# Mutational analysis of a nanobody designed against D-dopachrome decarboxylase

The target was D-dopachrome decarboxylase: MPFVELDTNLPANRVPAGLEKRLCAAAASILGKPADRVNVTVRPGLTMALSGSTEPCAQLSVSSIGVVGTAEDNRSHSAHFFEFLTKELALGQDRILIRFFPLESWQIGKIGTVVTFL

The starting nanobody had the sequence: QVQLVESGGGLVQAGGSLRLSCAASGSIYYIIYMGWYRQAPGKQRELVAVIYGFGTTKYADSVEGRSTISSDNAKNTVYLQLSSLKPEDTAVYYCNAEVLLATPDFDLGNYWGQGTQVTVSS

Folding the sequences together gives this model.
């Protein structure tokens, strides 16, 4: 069950319409998960500094069970997410950072319980 | 909408090989995955193999080592190569895809082909 969060200082009118759905599909494909298991949030218009600069930038957080636990896997994910983000947001690679967060099923609340018992 | 058209099924001797193809057409923005399920008489439909748009593959245990799924993204086509076929592989094989549609709202769709019969004789 992936959670994908995009933070950017691009204003909302500079974020392409439908990005949340396209990011959902890209993440499903990159992580090898059904799209109905992917949760996306896009937060534009933020006050941000990335690598000491306030120029246009983005930060992606990718949290998931079972697929973000190794350097080799995350290297592949990073390459694909960078390709997607640079095209969608028109940002250089030096203006994007990605963080990966392995999750356990007991760290996800759903329907008043945790995923472990579902 | 989206159509999936399978080909390559048929009758084959045990130990033989077949290559199944599935071509997707229609209002496709992005194919998330394509793959194959099969259903033998009296059995539930089961996954055989799936390939995601960035190349990750998954295989059922019953065909791992005897199958290869691959894709031609330019043609929206997926291939399943089956080798060392056994009578137990006899089934109707169905193509399946999850697709982000080329519609204004980017709707998500899940589509199935009509199926192709694979029969493995002793």
């Amino acid at each position: 069950m992936p959670f994908v969060e995009l933070d950017t200082n691009l204003p909302a009118n500079r974020v392409p319409a439908g990005l949340e759905k396209r990011l959902c599909a890209a993440a499903a494909s990159i992580l090898g998960k059904p799209a109905d298991r992917v949760n996306v949030t896009v937060r534009p218009g933020l006050t941000m500094a990335l690598s000491g600069s306030t120029e246009p930038c983005a930060q992606l957080s990718v949290s998931s069970i079972g697929v973000v636990g190794t350097a080799e896997d995350n290297r592949s994910h990073s390459a694909h997410f960078f390709e997607f983000l640079t095209k969608e947001l028109a940002l250089g690679q030096d203006r994007i950072l990605i963080r990966f967060f392995p999750l356990e099923s007991w760290q996800i609340g759903k329907i008043g319980t945790v995923v472990t018992f579902l | 909408q989206v159509q999936l058209v399978e080909s390559g099924g048929g009758l084959v001797q045990a130990g033989g090989s077949l290559r199944l193809s599935c071509a997707a057409s229609g209002s496709i923005y992005y194919i998330i995955y394509m793959g194959w399920y099969r259903q033998a008489p009296g059995k539930q439909r089961e996954l055989v193999a799936v390939i995601y748009g960035f190349g990750t593959t998954k295989y059922a245990d019953s065909v791992e080592g005897r199958s290869t799924i691959s894709s031609d993204n330019a043609k929206n086509t997926v291939y399943l190569q089956l080798s060392s076929l056994k009578p137990e592989d006899t089934a109707v094989y169905y193509c399946n895809a999850e697709v982000l549609l080329a519609t204004p709202d980017f709707d998500l769709g899940n589509y199935w082909g009509q199926g192709t019969q694979v029969t493995v004789s002793s």

All structures and all changes in binding described here were computed predictions, not measurements.

## 1. Phenylalanine 54 to proline

Mutating binder phenylalanine 54 to proline, in CDR2 (residues are numbered sequentially along each chain), was flagged as a predicted affinity gain. Both residues lay against target Ser29, Ile30 and His80. Proline has no amide hydrogen, and the backbone hydrogen bond from this position to Ser29 disappeared, while one from binder Ile32 appeared. The rigid ring may have settled the loop against this helical surface. The variant became the baseline, the design on which further mutations were made.

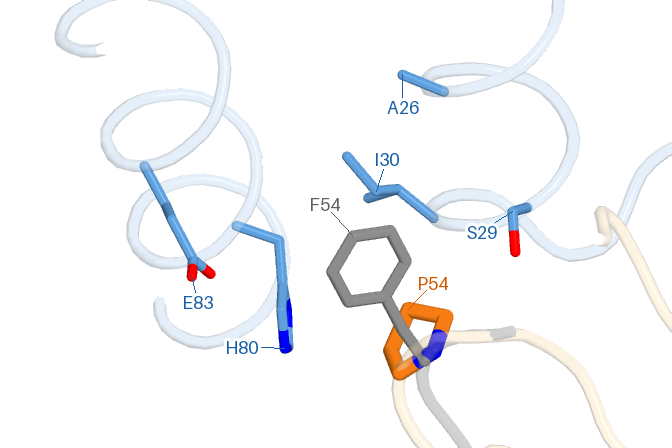
Phenylalanine 54 to proline, with the old side chain in gray, the new one in orange and target residues, including Ser29, Ile30 and His80, in blue. Only one of the repeated predictions is pictured each time, with dashes for its possible hydrogen bonds; a bond that most other predictions lack is treated as absent in the text.

## 2. Tyrosine 52 to phenylalanine and phenylalanine 106 to tryptophan

Carrying tyrosine 52 to phenylalanine and phenylalanine 106 to tryptophan, the binder was predicted to bind better than the baseline. Position 52 shed its hydroxyl but stayed against target Ser29 and Gly32. In CDR3, Trp106 met target Lys21 and Arg22, whose long side chains can accommodate a broad ring, although the contact with Gly18 lapsed. Binder Glu98 also gained packing against target Ala35. Neither mutation could be credited alone, and both were carried forward.

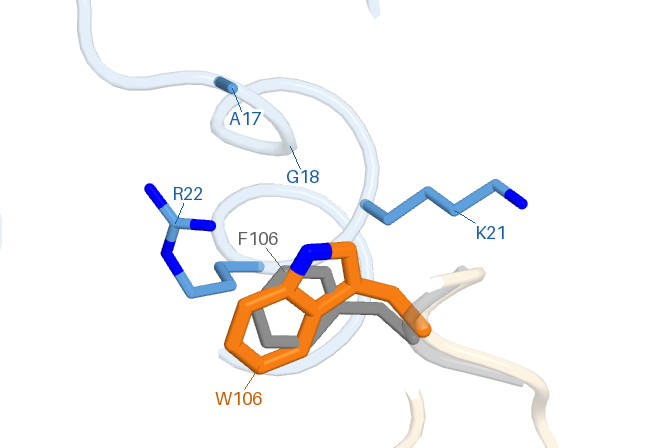
Phenylalanine 106 to tryptophan beside target Ala17, Gly18, Lys21 and Arg22.

## 3. Tyrosine 29 to glutamine

Relative to the baseline, tyrosine 29 to glutamine was predicted to disfavor complex formation. The CDR1 tyrosine had rested on target Arg22, whereas glutamine found no lasting partner. An aromatic face pairs well with arginine, and a flexible amide probably could not replace it. Tyr29 was retained.

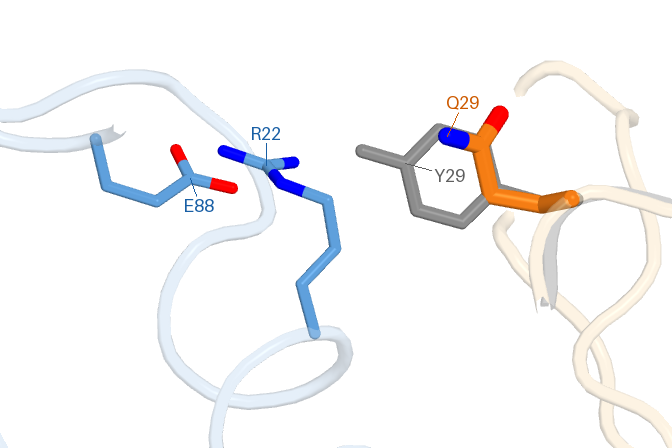
Tyrosine 29 to glutamine near target Arg22 and Glu88.

## 4. Phenylalanine 52 to aspartate

Phenylalanine 52 to aspartate was flagged for a large predicted loss of affinity. The ring had covered target Ser29 and Gly32, and the variant could not be placed reliably on the target. Aspartate removed a flat surface and introduced a charge that neither of those residues could balance, and either change may have contributed. The baseline stood.

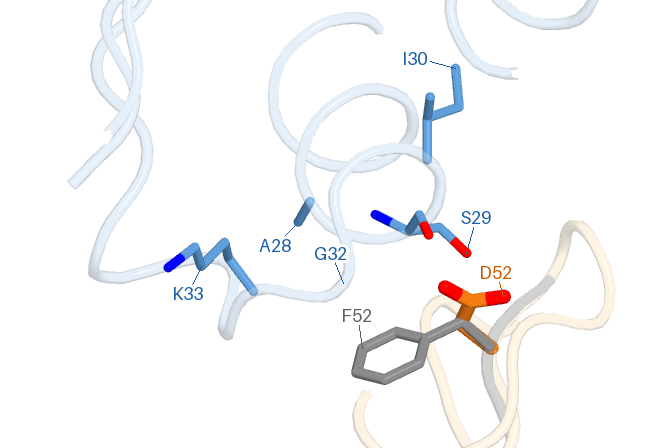
Phenylalanine 52 to aspartate, overlaid on the earlier design's pose, with target Ser29, Gly32 and their neighbors.

## 5. Isoleucine 32 to glutamine

With isoleucine 32 mutated to glutamine, the binder was expected to bind far worse than the baseline. In CDR1, Ile32 had nestled against target Ala25, Ala28 and Ser29 while hydrogen bonding to Ser29 through the backbone. No convincing binding mode emerged with glutamine. This alanine-rich helical face probably offered too little to compensate for burying a polar amide, and the mutation was discarded.

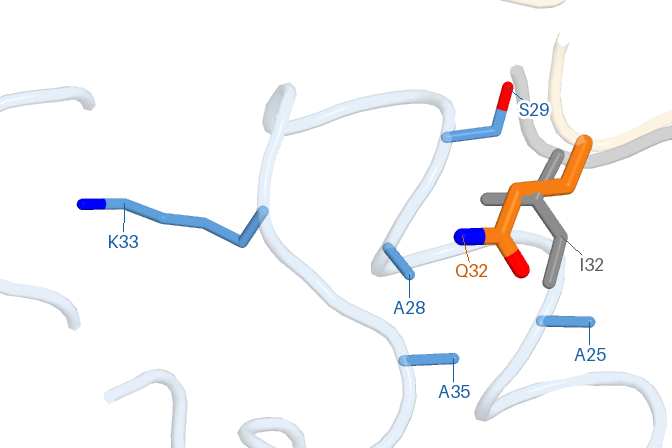
Isoleucine 32 to glutamine among target residues including Ala25, Ala28 and Ser29.

## 6. Isoleucine 32 to tyrosine and proline 54 to phenylalanine

Compared with the baseline, isoleucine 32 to tyrosine together with proline 54 to phenylalanine appeared to disfavor the modelled complex strongly. The original pair had spanned the target from Ala25 to Ile30 and across to His80, but the variant's position was uncertain. Tyrosine may have been too bulky to fit against the helix. However, restoring Phe54 also undid an earlier gain, so the loss could not be apportioned. Neither mutation was kept.

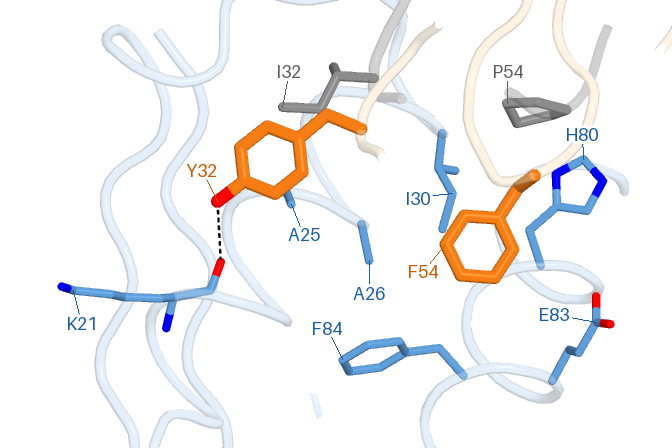
Isoleucine 32 to tyrosine and proline 54 to phenylalanine, with target residues including Ala25, Ile30 and His80.

## 7. Tryptophan 106 to glycine

Tryptophan 106 to glycine registered as a predicted affinity loss. Where the indole had lain along target Lys21 and Arg22, glycine only grazed Lys21. Binder Tyr30 picked up a contact with target Ala26, but this apparently did not make up for the missing ring and a possibly looser CDR3. Trp106 remained in the baseline.

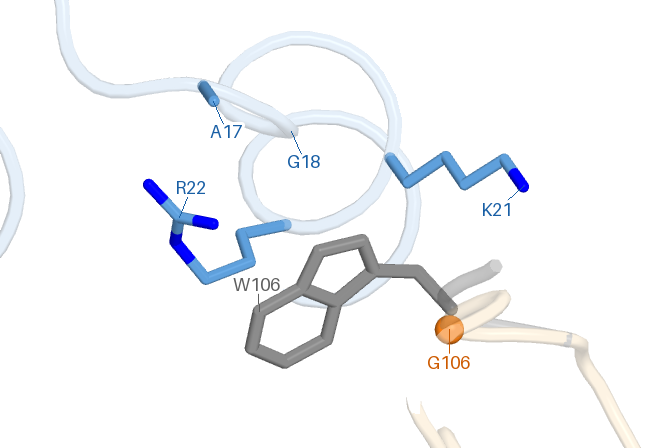
Tryptophan 106 to glycine beside target Ala17, Gly18, Lys21 and Arg22.

## 8. Tyrosine 29 to lysine

Carrying tyrosine 29 to lysine, the binder was predicted to bind far worse than the baseline. The ring that had met target Arg22 was gone, and no dependable complex was obtained. Glutamine had cost less at this position, which suggested that repulsion between lysine and Arg22 added to the loss of aromatic packing. The mutation was dropped.

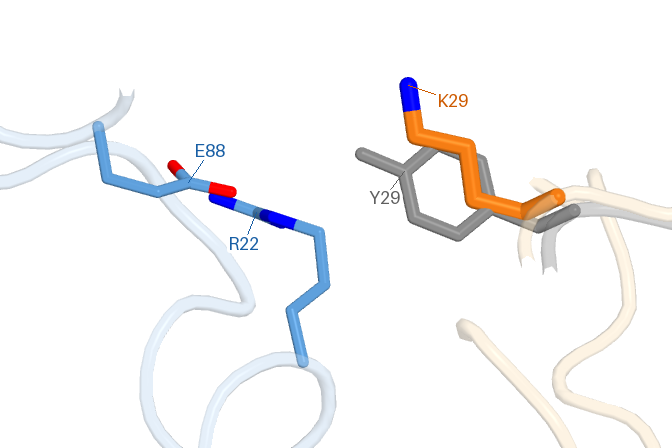
Tyrosine 29 to lysine near target Arg22 and Glu88.

## 9. Leucine 108 to phenylalanine

Relative to the baseline, leucine 108 to phenylalanine was predicted to favor complex formation. This CDR3 leucine had reached only target Ala35, in a loop. Phenylalanine kept that contact and extended to Lys21, Cys24 and Ala25 on the helix, so the larger ring seemed to fill space between the two elements. Target Lys21 also gained packing from binder Leu100 and a backbone hydrogen bond with binder Trp106. This variant became the new baseline.

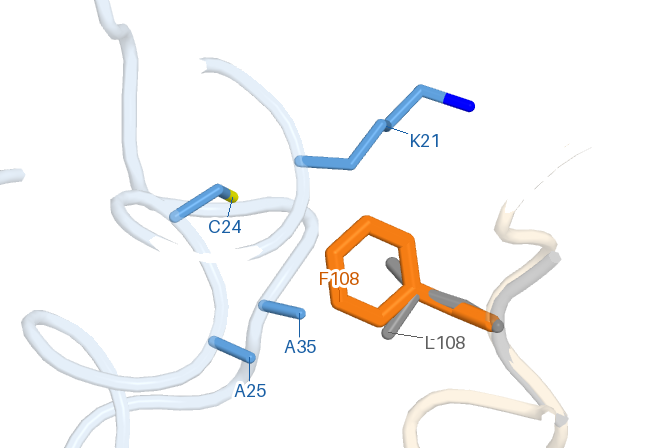
Leucine 108 to phenylalanine with target Lys21, Cys24, Ala25 and Ala35.

## 10. Tyrosine 29 to glutamine and proline 54 to leucine

The pairing of tyrosine 29 to glutamine with proline 54 to leucine was flagged for a large computed affinity loss. Gln29 again failed to hold target Arg22, while Leu54 preserved the contacts with target Ser29, Ile30 and His80. Binder Tyr33 and Phe52 newly reached target Pro34 and Lys33, respectively, but binder Ile32 lost its packing against Ser29. Glutamine alone had been less damaging on the previous baseline, so leucine may have added to the cost by shifting the interface. Both mutations were rejected.

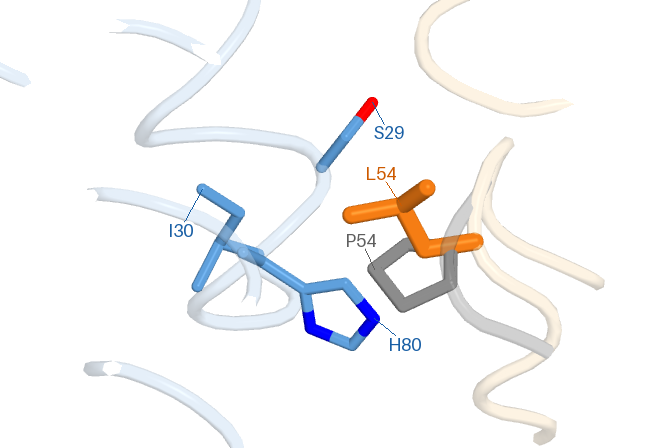
Proline 54 to leucine with target Ser29, Ile30 and His80.

## 11. Tyrosine 29 to glycine and isoleucine 32 to glycine

Bearing tyrosine 29 to glycine and isoleucine 32 to glycine, the binder was expected to bind far worse than the baseline. CDR1 lost the side chains that had engaged target Arg22, Ala25, Ala28 and Ser29, and the binding orientation became unclear. Lost packing and added flexibility were both plausible causes, and the share of each mutation was unknown. The baseline was unchanged.

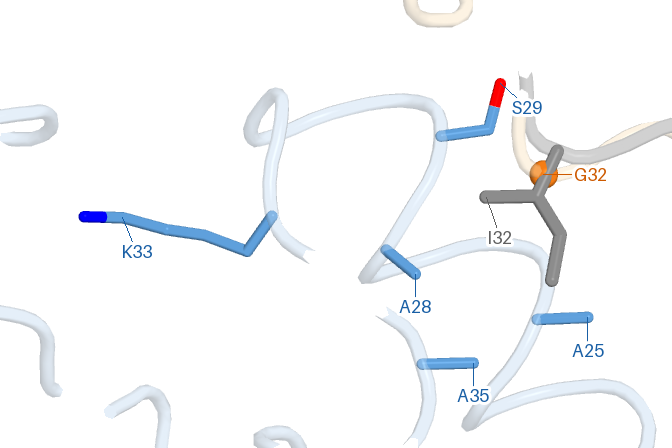
Isoleucine 32 to glycine among target residues including Ala25, Ala28 and Ser29.

## 12. Proline 54 to lysine

Against the baseline, proline 54 to lysine was predicted to disfavor association. Lysine kept the packing against target Ser29, Ile30 and His80, and added a backbone hydrogen bond to Ser29 and a salt bridge to Glu83. Binder Tyr33 and Phe52 also reached target Pro34 and Lys33, respectively. However, Ser29 lost its packing with binder Ile32 and Phe52, along with its hydrogen bond to Ile32. These central losses apparently outweighed the new ion pair, and proline was retained.

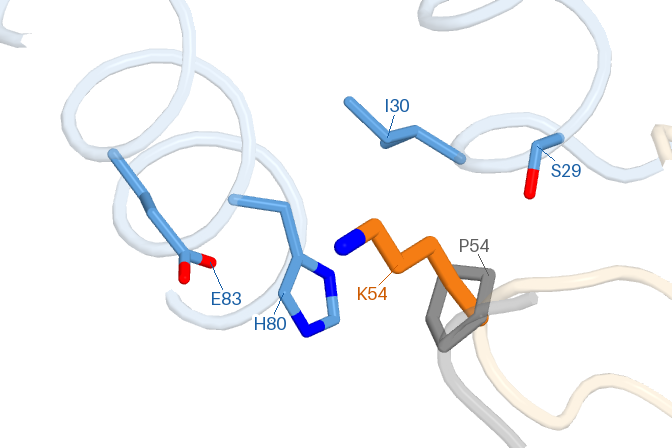
Proline 54 to lysine with target Ser29, Ile30, His80 and Glu83.

## 13. Glycine 53 to leucine

Glycine 53 to leucine, in CDR2, was flagged as a predicted affinity loss. The backbone hydrogen bond to target Ser29 persisted, and binder Tyr30 and Phe52 gained contacts with target Ala26 and Lys33, respectively. The contacts therefore did not explain the result, although glycine may have allowed a loop geometry that leucine strained. Gly53 was kept.

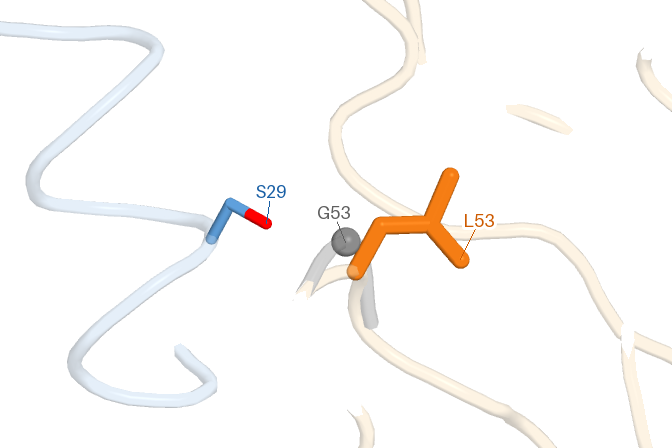
Glycine 53 to leucine next to target Ser29.

## 14. Leucine 100 to aspartate

Carrying leucine 100 to aspartate, the binder was computed to bind far worse than the baseline. Leu100 in CDR3 had sat against target Lys21, Arg22 and Ala25, and the variant gave no trustworthy docked arrangement. Although an acid might seem suited to two basic neighbors, the site probably depended on nonpolar contact with their hydrocarbon stems and the alanine methyl. The mutation was not adopted.

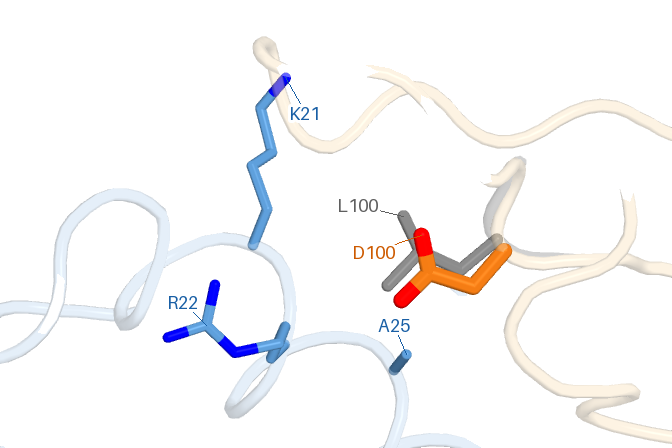
Leucine 100 to aspartate, overlaid on the earlier design's pose, with target Lys21, Arg22 and Ala25.

## 15. Phenylalanine 52 to tyrosine and glycine 53 to glutamate

Relative to the baseline, phenylalanine 52 to tyrosine with glycine 53 to glutamate was predicted to disfavor complex formation strongly. Tyr52 still covered target Ser29 and Gly32, and Glu53 kept the backbone hydrogen bond to Ser29, so the contacts offered no explanation. Strain or an unpaired charge at position 53 was conceivable, but its effect could not be separated from that of the restored hydroxyl. Neither mutation was carried forward.

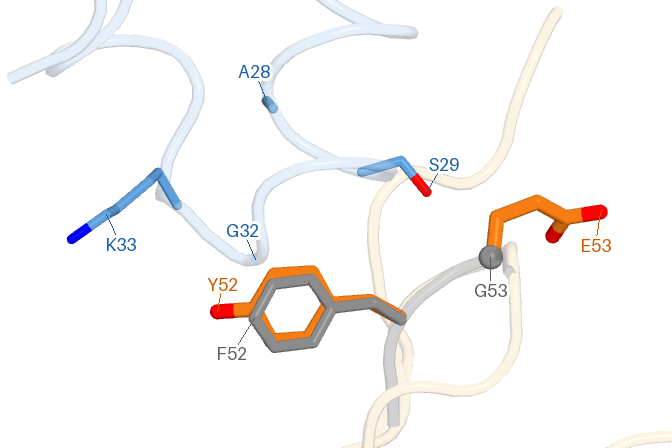
Phenylalanine 52 to tyrosine and glycine 53 to glutamate with target Ala28, Ser29, Gly32 and Lys33.

## 16. Proline 54 to alanine

Proline 54 to alanine registered as roughly neutral for predicted affinity. Alanine stayed against target Ile30 and His80, but exchanged packing against Ser29 for a backbone hydrogen bond. Binder Ile32 lost its own bond to Ser29, and binder Phe52 gained contact with target Lys33. These changes seemed to balance, suggesting that compactness mattered more here than proline's rigidity. The baseline kept Pro54.

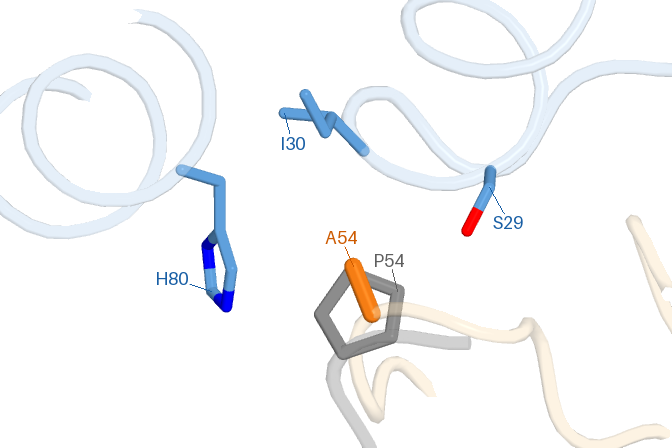
Proline 54 to alanine with target Ser29, Ile30 and His80.

## 17. Phenylalanine 52 to leucine

With phenylalanine 52 mutated to leucine, the binder was predicted to bind far worse than the baseline. Leucine made only marginal contact with target Ser29 and Gly32, and binder Lys58 lost its hydrogen bond to the Gly32 backbone. Hydrophobicity alone thus appeared insufficient. Together with the aspartate variant, this pointed to a need for a flat ring over the exposed glycine backbone. Phe52 was retained.

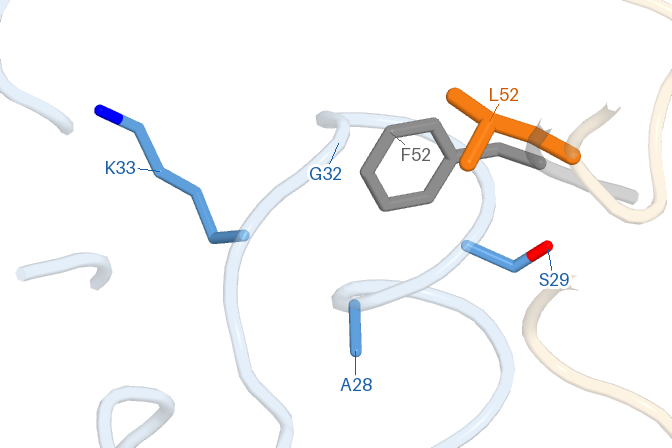
Phenylalanine 52 to leucine with target Ala28, Ser29, Gly32 and Lys33.

## The final design

The best design was variant 9, which combined tyrosine 52 to phenylalanine, phenylalanine 54 to proline, phenylalanine 106 to tryptophan and leucine 108 to phenylalanine. It was predicted to bind far better than the starting nanobody, and its interface was modelled with confidence.

Its sequence was: QVQLVESGGGLVQAGGSLRLSCAASGSIYYIIYMGWYRQAPGKQRELVAVIFGPGTTKYADSVEGRSTISSDNAKNTVYLQLSSLKPEDTAVYYCNAEVLLATPDWDFGNYWGQGTQVTVSS

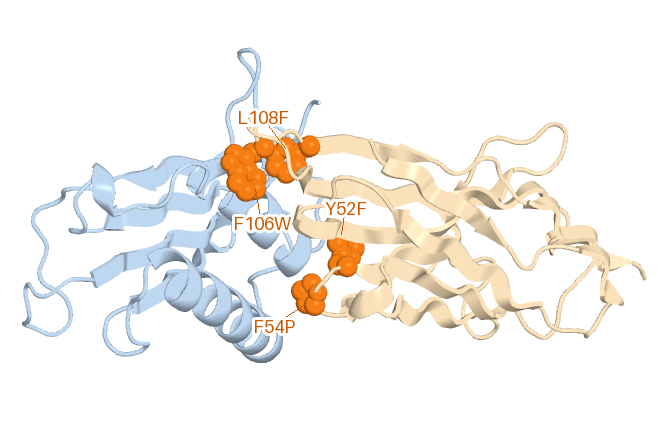
The whole final complex, with the target in pale blue, the binder in pale orange and the side chains that differ from the start as orange spheres.

## What the predictions favored

Around target Lys21, Arg22 and Ala25, the predictions favored aromatic and nonpolar binder side chains: tyrosine at 29, leucine at 100, a large ring at 106 and phenylalanine at 108, bridging to target Ala35. Around target Ser29 and Gly32, they favored a close fit, with isoleucine at binder position 32, an aromatic ring at 52, glycine at 53 and a compact proline or alanine at 54. Binder Tyr30, Lys58, Glu98 and Asp105 supplied hydrogen bonds, but were never mutated, so their importance remained untested.

The predictions argued against polar or charged replacements at binder positions 29, 32, 52 and 100, against trimming packed side chains to glycine, and against bulk at 53 or 54. Additional contacts, even a salt bridge, were not favored when they came at the expense of packing around target Ser29.